This site on bacterial CutA, a divalent-cation tolerance protein, poses a mixed chemical problem. Helices lined with glutamates, lysines and amides sit beside a glycine-containing loop and strands bearing aromatic rings, so an antibody Fv must satisfy charges and hydrogen bonds while finding surface to bury.

Target: MKSSEKLCWVYMTAGSLEEAKNIGQKLVEQNLAACVNLLENMTSIYKWEDKLEEGQEVVMIAKTRKTLMPKLIEVVKSHHGYDCPCILELPIQGGNPDFLKWILGETDVKYNPPI

Starting Fv: VH: EVQLVQSGAEVKKPGASVKVSCKASGYSFTRYKMYWVRQAPGQGLEWIGEIRTRSGKTNFNEKFKSRATLTVDTSTSTAYLELSSLRSEDTAVYYCARDTIGDYWGQGTLVTVSS VL: DIQMTQSPSSLSASVGDRVTITCKASQNIFSFLAWFQQKPGKAPKGLIYSAKYLLSGVPSRFSGSGSGTDFTLTISSLQPEDFATYYCQQDYNGRFTFGQGTKVEIK

Structure prediction before any mutation:
Amino acid sequence: MKSSEKLCWVYMTAGSLEEAKNIGQKLVEQNLAACVNLLENMTSIYKWEDKLEEGQEVVMIAKTRKTLMPKLIEVVKSHHGYDCPCILELPIQGGNPDFLKWILGETDVKYNPPI
Amino acid sequence: EVQLVQSGAEVKKPGASVKVSCKASGYSFTRYKMYWVRQAPGQGLEWIGEIRTRSGKTNFNEKFKSRATLTVDTSTSTAYLELSSLRSEDTAVYYCARDTIGDYWGQGTLVTVSS
Amino acid sequence: DIQMTQSPSSLSASVGDRVTITCKASQNIFSFLAWFQQKPGKAPKGLIYSAKYLLSGVPSRFSGSGSGTDFTLTISSLQPEDFATYYCQQDYNGRFTFGQGTKVEIK
């Protein structure tokens, strides 16, 4: 498998559905992801500045090429309200060949950021 | 409930500096970026810049980069905008905001620059 | 910078009218455009994000359309509370710019 054809899930979280939709549309419209799945009603438990916190969030899962990860991270960070947003790559080892081909096709468009 | 409460109106002379505060409550302050926007009388909105509240890293509109300073005090959950070398065209209402979709804004701080 | 030009600068309309406001970007911004409403003495309030999605609590008489460089905000049946100034904002490149605003006044 060529490095340009390596695929990944991208696990992300957002503070609201509206934020998740806004970011998800930016990723798909710019061909930085083939699709973004949004799952509501996620409860997060974490420590922040030595305090145990609980919050409600939205899970975002994007499907894309590994080679697009640096650009995807830049776009998400710039449009995310979080100071340090969760953006994690998980390799796709295989799956339905037709779906994998579809991901490749939807992300085969050149992405050229301004400047 | 998320609230952003800004400091009161200021009157300044040309050449002076002003420091506007924005006190946050109802959320984890260092988890979110803070944005600053202004509006001159009878004019539209103008983005000033943003600050990552945990790291202190900033991103500015180039117009303001040489005169604006964004800081935070995490112990008081307060963001600050300082604008130096004031001129009459800096007369505006200054807003802090937690996100770019328009959900959480401070009430605004009028800064008047006159001799 | 990406310049955003709104049209018209102001308009007068009656309750019940269909109102259309346009916003033109100086370059392709895909659908990365938001609409805000601002009443005198108040902070701006978000209406629409990503050109077409309504924020929670925004009445369905508001709609947005467009992509690329040409965008439209439509109020299908103007209500008394809709008399305000409306701004478009691009968020394509993380360096936000706003249109100059469109004031909607009661006739």

Every structure and outcome here is computed, and nothing about binding has been measured. Numbering runs sequentially along each chain rather than by an antibody scheme. Mutations and residues marked heavy-chain or light-chain belong to the Fv, and all other residues to the target.

## Step 1: Three aromatics and a serine

Heavy-chain Y32A replaces a ring lying against target Y82. Light-chain F30P and S31Y change two partners of E29, and light-chain Y92L changes the contact with P114.

The set is predicted to be very harmful, and the starting design stays. No reliable complex emerges. Losing three rings and a hydrogen-bonding hydroxyl may be too much, but no single mutation can be blamed.

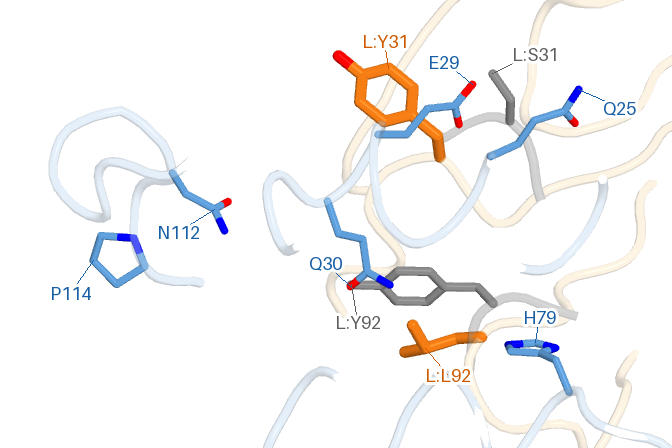
Light-chain Y92L and S31Y near target Q25, E29 and P114, with old side chains gray, new ones orange and target residues blue. The close-ups each come from a single predicted structure, whose polar contacts are dashed; the text counts only contacts that most of the models share.

## Step 2: Two serines and an isoleucine

Heavy-chain S28I removes a hydroxyl bonded to target E53, heavy-chain I101G deletes a side chain resting on E18 and E19, and light-chain S31T adds a methyl beside the hydrogen bonds to E29.

The prediction is harmful, so the trio is dropped. The binding geometry becomes uncertain, perhaps because a polar anchor and a nonpolar contact go together.

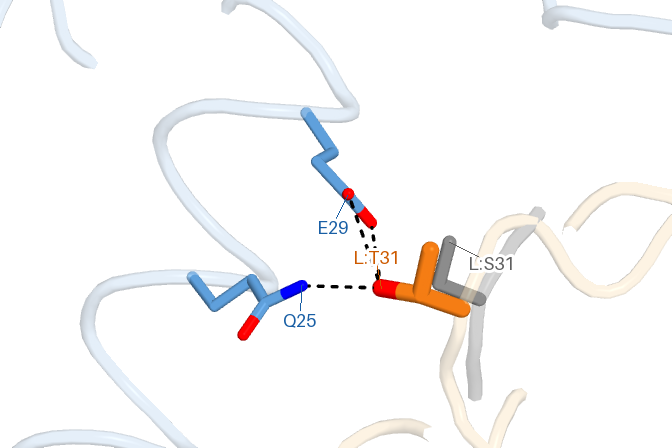
Light-chain S31T beside target Q25 and E29.

## Step 3: Heavy-chain 54

Heavy-chain R54N shortens an arginine lying against target W48.

This is predicted to be harmless, with no net gain, and is not adopted. The asparagine leaves W48, and its backbone bonds to D83. Small gains and losses elsewhere may cancel, and the arginine appears dispensable.

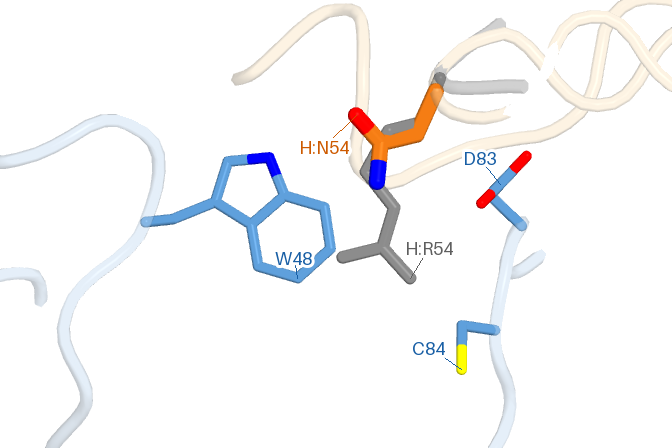
Heavy-chain R54N with target W48, D83 and C84.

## Step 4: Heavy-chain 99

Heavy-chain D99K reverses the charge of a CDR-H3 residue with no steady target contact.

It is predicted to be helpful and enters the working design. The lysine hydrogen-bonds to the backbone of target S78 and lies against G81. S78 is near the end of a helix, where exposed carbonyls should suit a long cationic donor better than a short carboxylate.

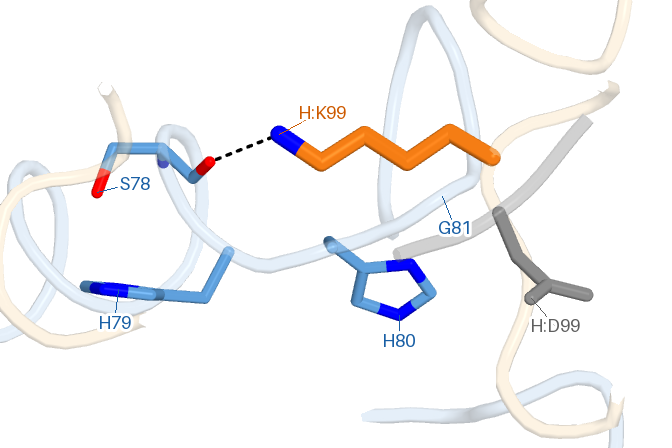
Heavy-chain D99K with target S78, H79, H80 and G81.

## Step 5: Two threonines, a tyrosine and a glycine

Heavy-chain T30S alters a hydrogen-bond partner of target W48 and E49. Heavy-chain Y32F removes the hydroxyl from the ring on Y82, and heavy-chain T53I changes a residue whose backbone bonds to D83. Light-chain G94D adds charge where glycine grazes S78 and H79.

Together they are predicted to be harmful and are discarded. The Y82 contact and the bond to D83 survive, and the aspartate only skims S78. The serine loses both hydrogen bonds, making it a suspect, though an unproven one.

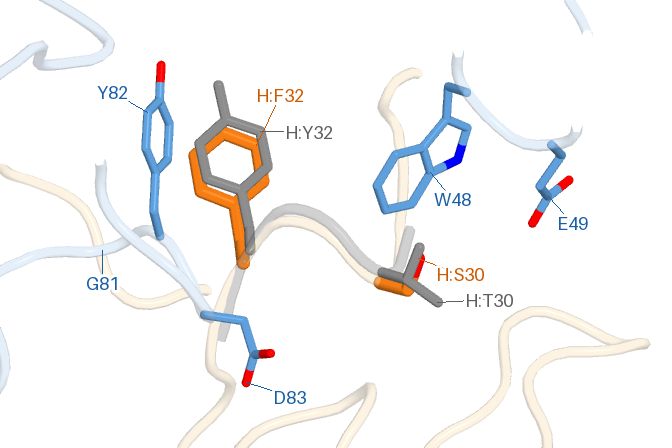
Heavy-chain T30S and Y32F with target W48, E49, Y82 and D83.

## Step 6: CDR-L1 and CDR-L3

Light-chain F30L and F32I replace rings covering target K26, E29 and Q30. Light-chain S31D changes a hydrogen-bond partner of Q25 and E29, and light-chain G94F adds bulk near S78 and H79.

A very harmful prediction leaves the working design unchanged, and the Fv finds no dependable placement. Aspartate beside E29 could be repulsive, though the other mutations may also contribute.

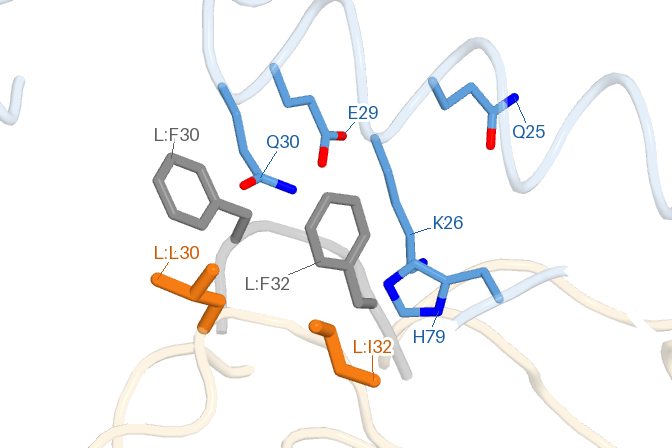
Light-chain F32I and F30L with target K26, E29 and Q30.

## Step 7: Position 52 in both chains, and heavy-chain 101

Heavy-chain R52G removes an arginine that bonds to the backbone of target D83 but sits near the like-charged K77. Heavy-chain I101V trims the contact with E18, E19 and N22. Light-chain K52R changes a residue with no steady contact.

The combination is predicted to be very helpful, and all three are carried forward. Valine keeps the same partners, the new arginine just brushes Q25, and glycine hardly reaches D83. Nearby, heavy-chain K33 now lies against Y82 and D83, and the backbone of heavy-chain S55 bonds to D83. Relief of crowding and repulsion could explain this, although the credit belongs to the group.

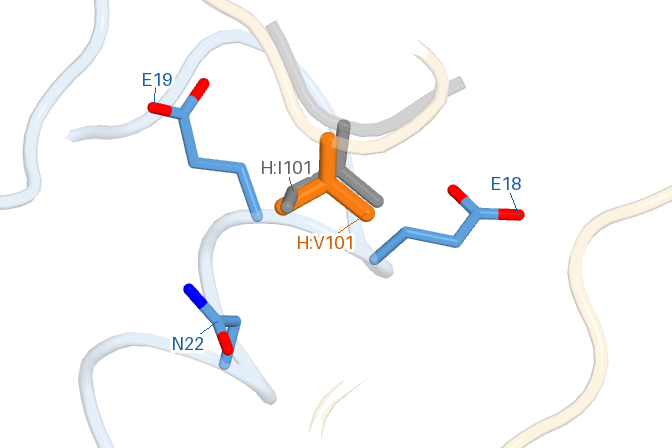
Heavy-chain I101V with target E18, E19 and N22.

## Step 8: Light-chain 30

Light-chain F30L, alone this time, replaces a ring touching target E29 and Y111.

The swap is predicted to be harmless but no improvement, so phenylalanine stays. Leucine covers E29 and Q30, suggesting that aromaticity is unnecessary here. Elsewhere, the backbones of heavy-chain V101 and light-chain S56 gain bonds to E19 and E18.

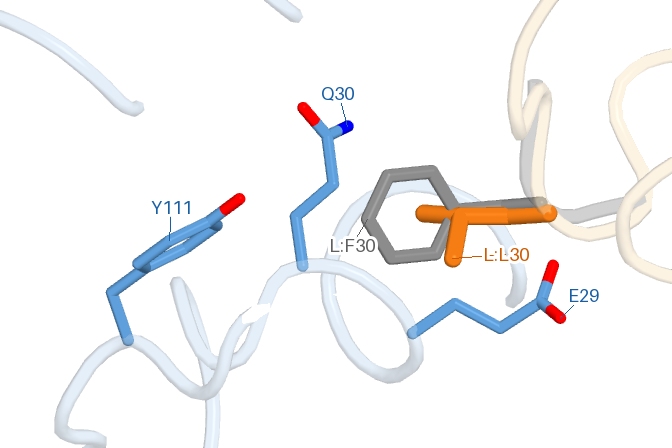
Light-chain F30L with target E29, Q30 and Y111.

## Step 9: Two arginines in, one out

Heavy-chain Y32R replaces the ring on target G81 and Y82, heavy-chain R54F changes a residue touching W48 and D83, and light-chain S50R replaces a hydroxyl bonded to N22.

These are predicted to be very harmful and are rejected. Yet heavy-chain R32 forms a salt bridge with E19, the phenylalanine contacts W48 and D83, and light-chain R50 trades the N22 bond for one to Q25. The contacts do not readily explain the loss.

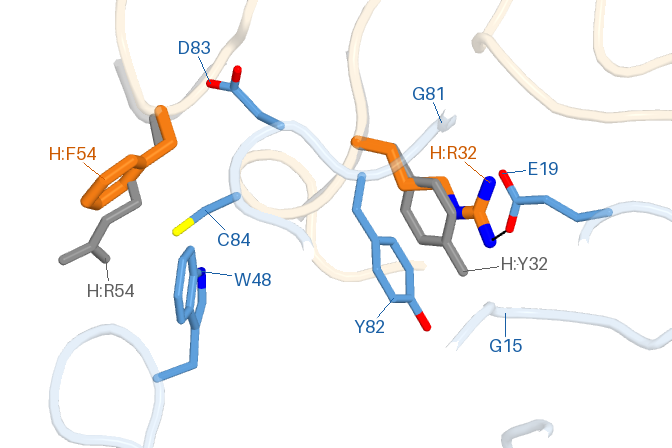
Heavy-chain Y32R and R54F with target E19, W48, Y82 and D83.

## Step 10: Heavy-chain 52

Heavy-chain G52Q adds a neutral side chain where glycine grazes target D83.

Even alone it is predicted to be very harmful, and glycine stays. Glutamine gains no real contact, while heavy-chain S55 loses its backbone and side-chain bonds to D83. Since glutamine is uncharged, room or backbone flexibility probably matters here, which also fits the earlier removal of arginine.

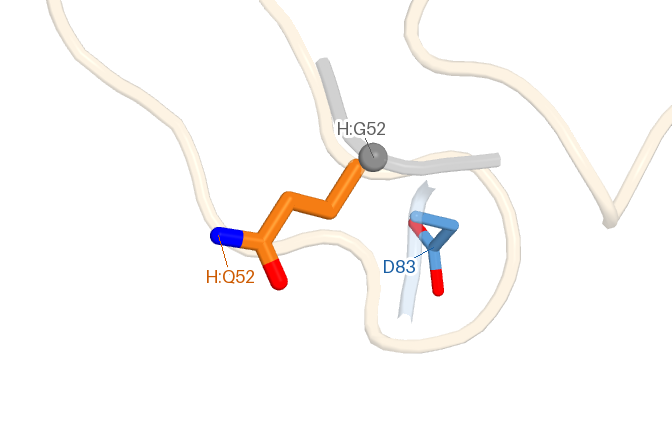
Heavy-chain G52Q beside target D83.

## Step 11: Moving tyrosines

Heavy-chain Y32S takes the ring off target G81 and Y82. Heavy-chain G56Y adds one at the fringe of D83, and heavy-chain V101Y enlarges the residue on E18, E19 and N22.

The result is predicted to be very harmful, and none is kept. Heavy-chain Y101 retains its partners and bonds to N22, but heavy-chain Y56 scarcely meets D83 and the serine loses Y82. The added rings apparently cannot make up for the missing one, or bring their own strain.

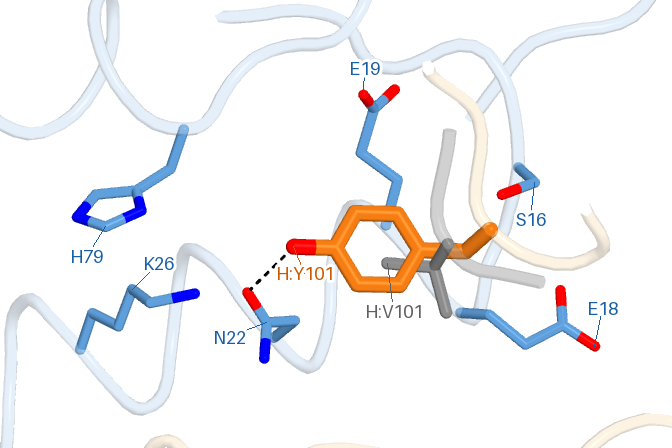
Heavy-chain V101Y with target E18, E19 and N22.

## Step 12: Two mutations per chain

Heavy-chain S28G and G52V alter residues with faint contacts, the first to target W48 and E53 and the second to D83. Light-chain F30A removes the ring on E29 and Y111, and light-chain Y49F strips the hydroxyl from a framework ring against E18 and N22.

This set is predicted to be very harmful and is set aside, with no trustworthy complex to inspect. Filling heavy-chain position 52 is a plausible cause, given step 10.

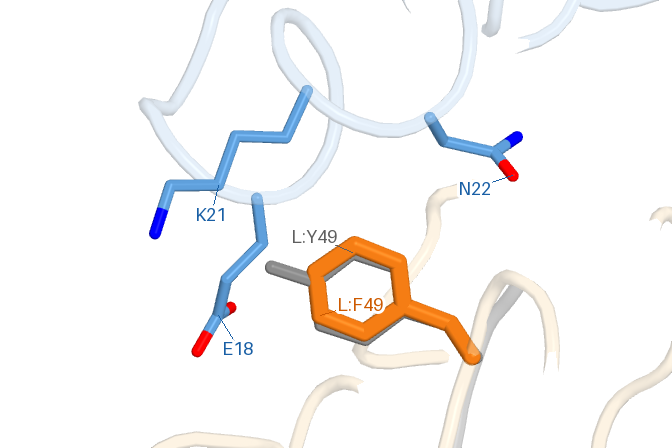
Light-chain Y49F with target E18, K21 and N22.

## Step 13: Two lysines and two rings

Heavy-chain Y32H changes the ring on target G81 and Y82. Heavy-chain K33R replaces a lysine bonded to the backbones of K77, H80 and G81, and heavy-chain K99F replaces the donor to S78. Light-chain F30Y adds a hydroxyl to the ring on E29 and Y111.

The four are predicted to be harmful, so the working design stands. Arginine preserves the backbone bonds, histidine keeps Y82, and tyrosine covers E29 and Q30. Phenylalanine cannot bond to S78, a likely cost in light of step 4.

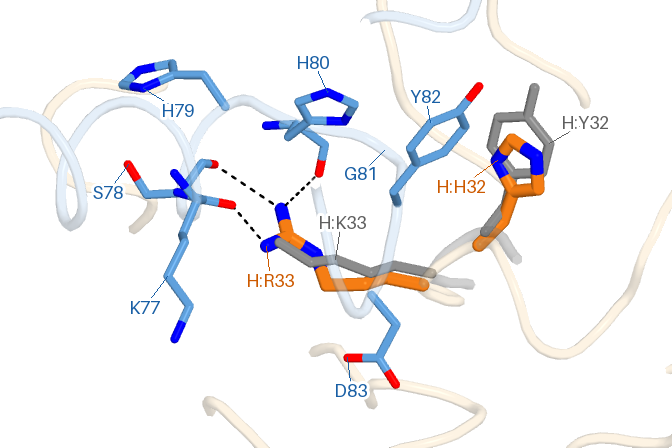
Heavy-chain K33R and Y32H with target K77, H80, G81 and Y82.

## Step 14: Edges of the interface

Heavy-chain S28T alters a serine grazing target W48 and E53, and heavy-chain T100G a threonine grazing E19. Light-chain F30L again replaces the ring on E29 and Y111, while light-chain Y53N replaces one only skimming Q25.

Predicted to be helpful, all four join the working design. The new threonine rests against W48 and E53 and bonds to E53, and asparagine bonds to Q25. Leucine keeps E29, and glycine makes little contact. Leucine alone was neutral, so the gain probably involves the other three, perhaps through those two hydrogen bonds.

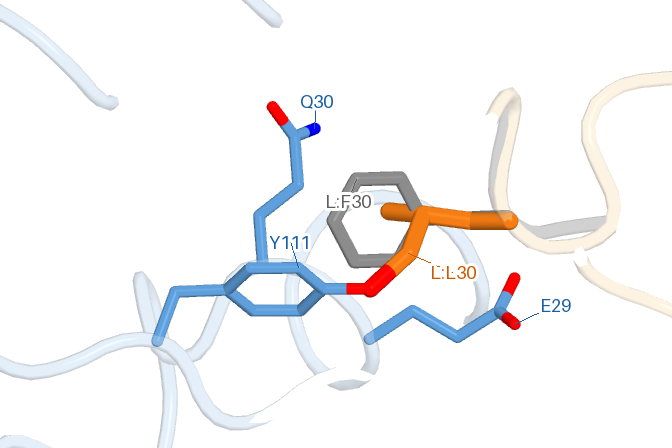
Light-chain F30L with target E29, Q30 and Y111.

## Step 15: Four larger side chains

Heavy-chain S55N changes a hydrogen-bond partner of target D83, and heavy-chain G100Q adds a side chain near E19 and G81. Light-chain L30Y enlarges the residue on E29, and light-chain F32Y adds a hydroxyl to the ring over K26, E29, Q30 and H79.

The group is predicted to be very harmful and is not kept. The D83 bonds persist and glutamine makes only glancing contacts. Light-chain Y32 bonds to Q30 but leaves E29, while heavy-chain T30 loses E49. Added bulk may shift the Fv, though the contacts only partly explain so large a drop.

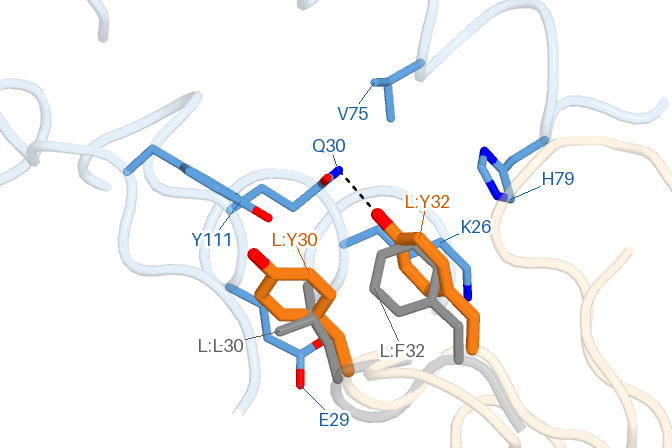
Light-chain F32Y and L30Y with target K26, E29, Q30 and H79.

## The resulting design

The best design comes from step 14 and is predicted to be much better than the start, with a confidently modelled interface. It carries heavy-chain S28T, R52G, D99K, T100G and I101V, plus light-chain F30L, K52R and Y53N.

Final Fv: VH: EVQLVQSGAEVKKPGASVKVSCKASGYTFTRYKMYWVRQAPGQGLEWIGEIGTRSGKTNFNEKFKSRATLTVDTSTSTAYLELSSLRSEDTAVYYCARKGVGDYWGQGTLVTVSS VL: DIQMTQSPSSLSASVGDRVTITCKASQNILSFLAWFQQKPGKAPKGLIYSARNLLSGVPSRFSGSGSGTDFTLTISSLQPEDFATYYCQQDYNGRFTFGQGTKVEIK

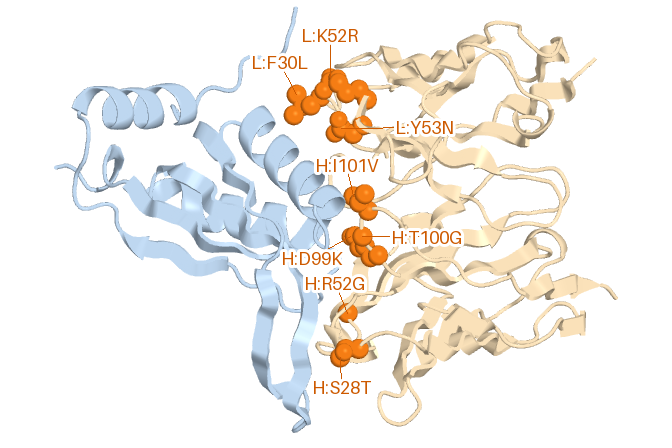
The whole final complex, with the target pale blue, the Fv pale orange and side chains that differ from the start as orange spheres.

## What the target wants

The predictions favor close recognition of target K77 through D83, with lysines at heavy-chain 33 and 99 donating to the backbone and glycine at heavy-chain 52 allowing heavy-chain S55 to engage D83. Heavy-chain R31 reaches Y46, E57 and Y82, and threonines at heavy-chain 28 and 30 serve W48, E49 and E53. Tyrosine at heavy-chain 32 and phenylalanine at light-chain 32 look worth keeping, although they were only replaced within groups.

Along target E18 through Q30, the modelled interface uses a modest aliphatic residue at heavy-chain 101, a ring at light-chain 49, leucine or phenylalanine at light-chain 30, and small neutral polar groups at light-chain 31, 50 and 53. The predictions argue against a side chain at heavy-chain 52, an acid at heavy-chain 99, and enlarging several residues at once for the sake of extra contacts.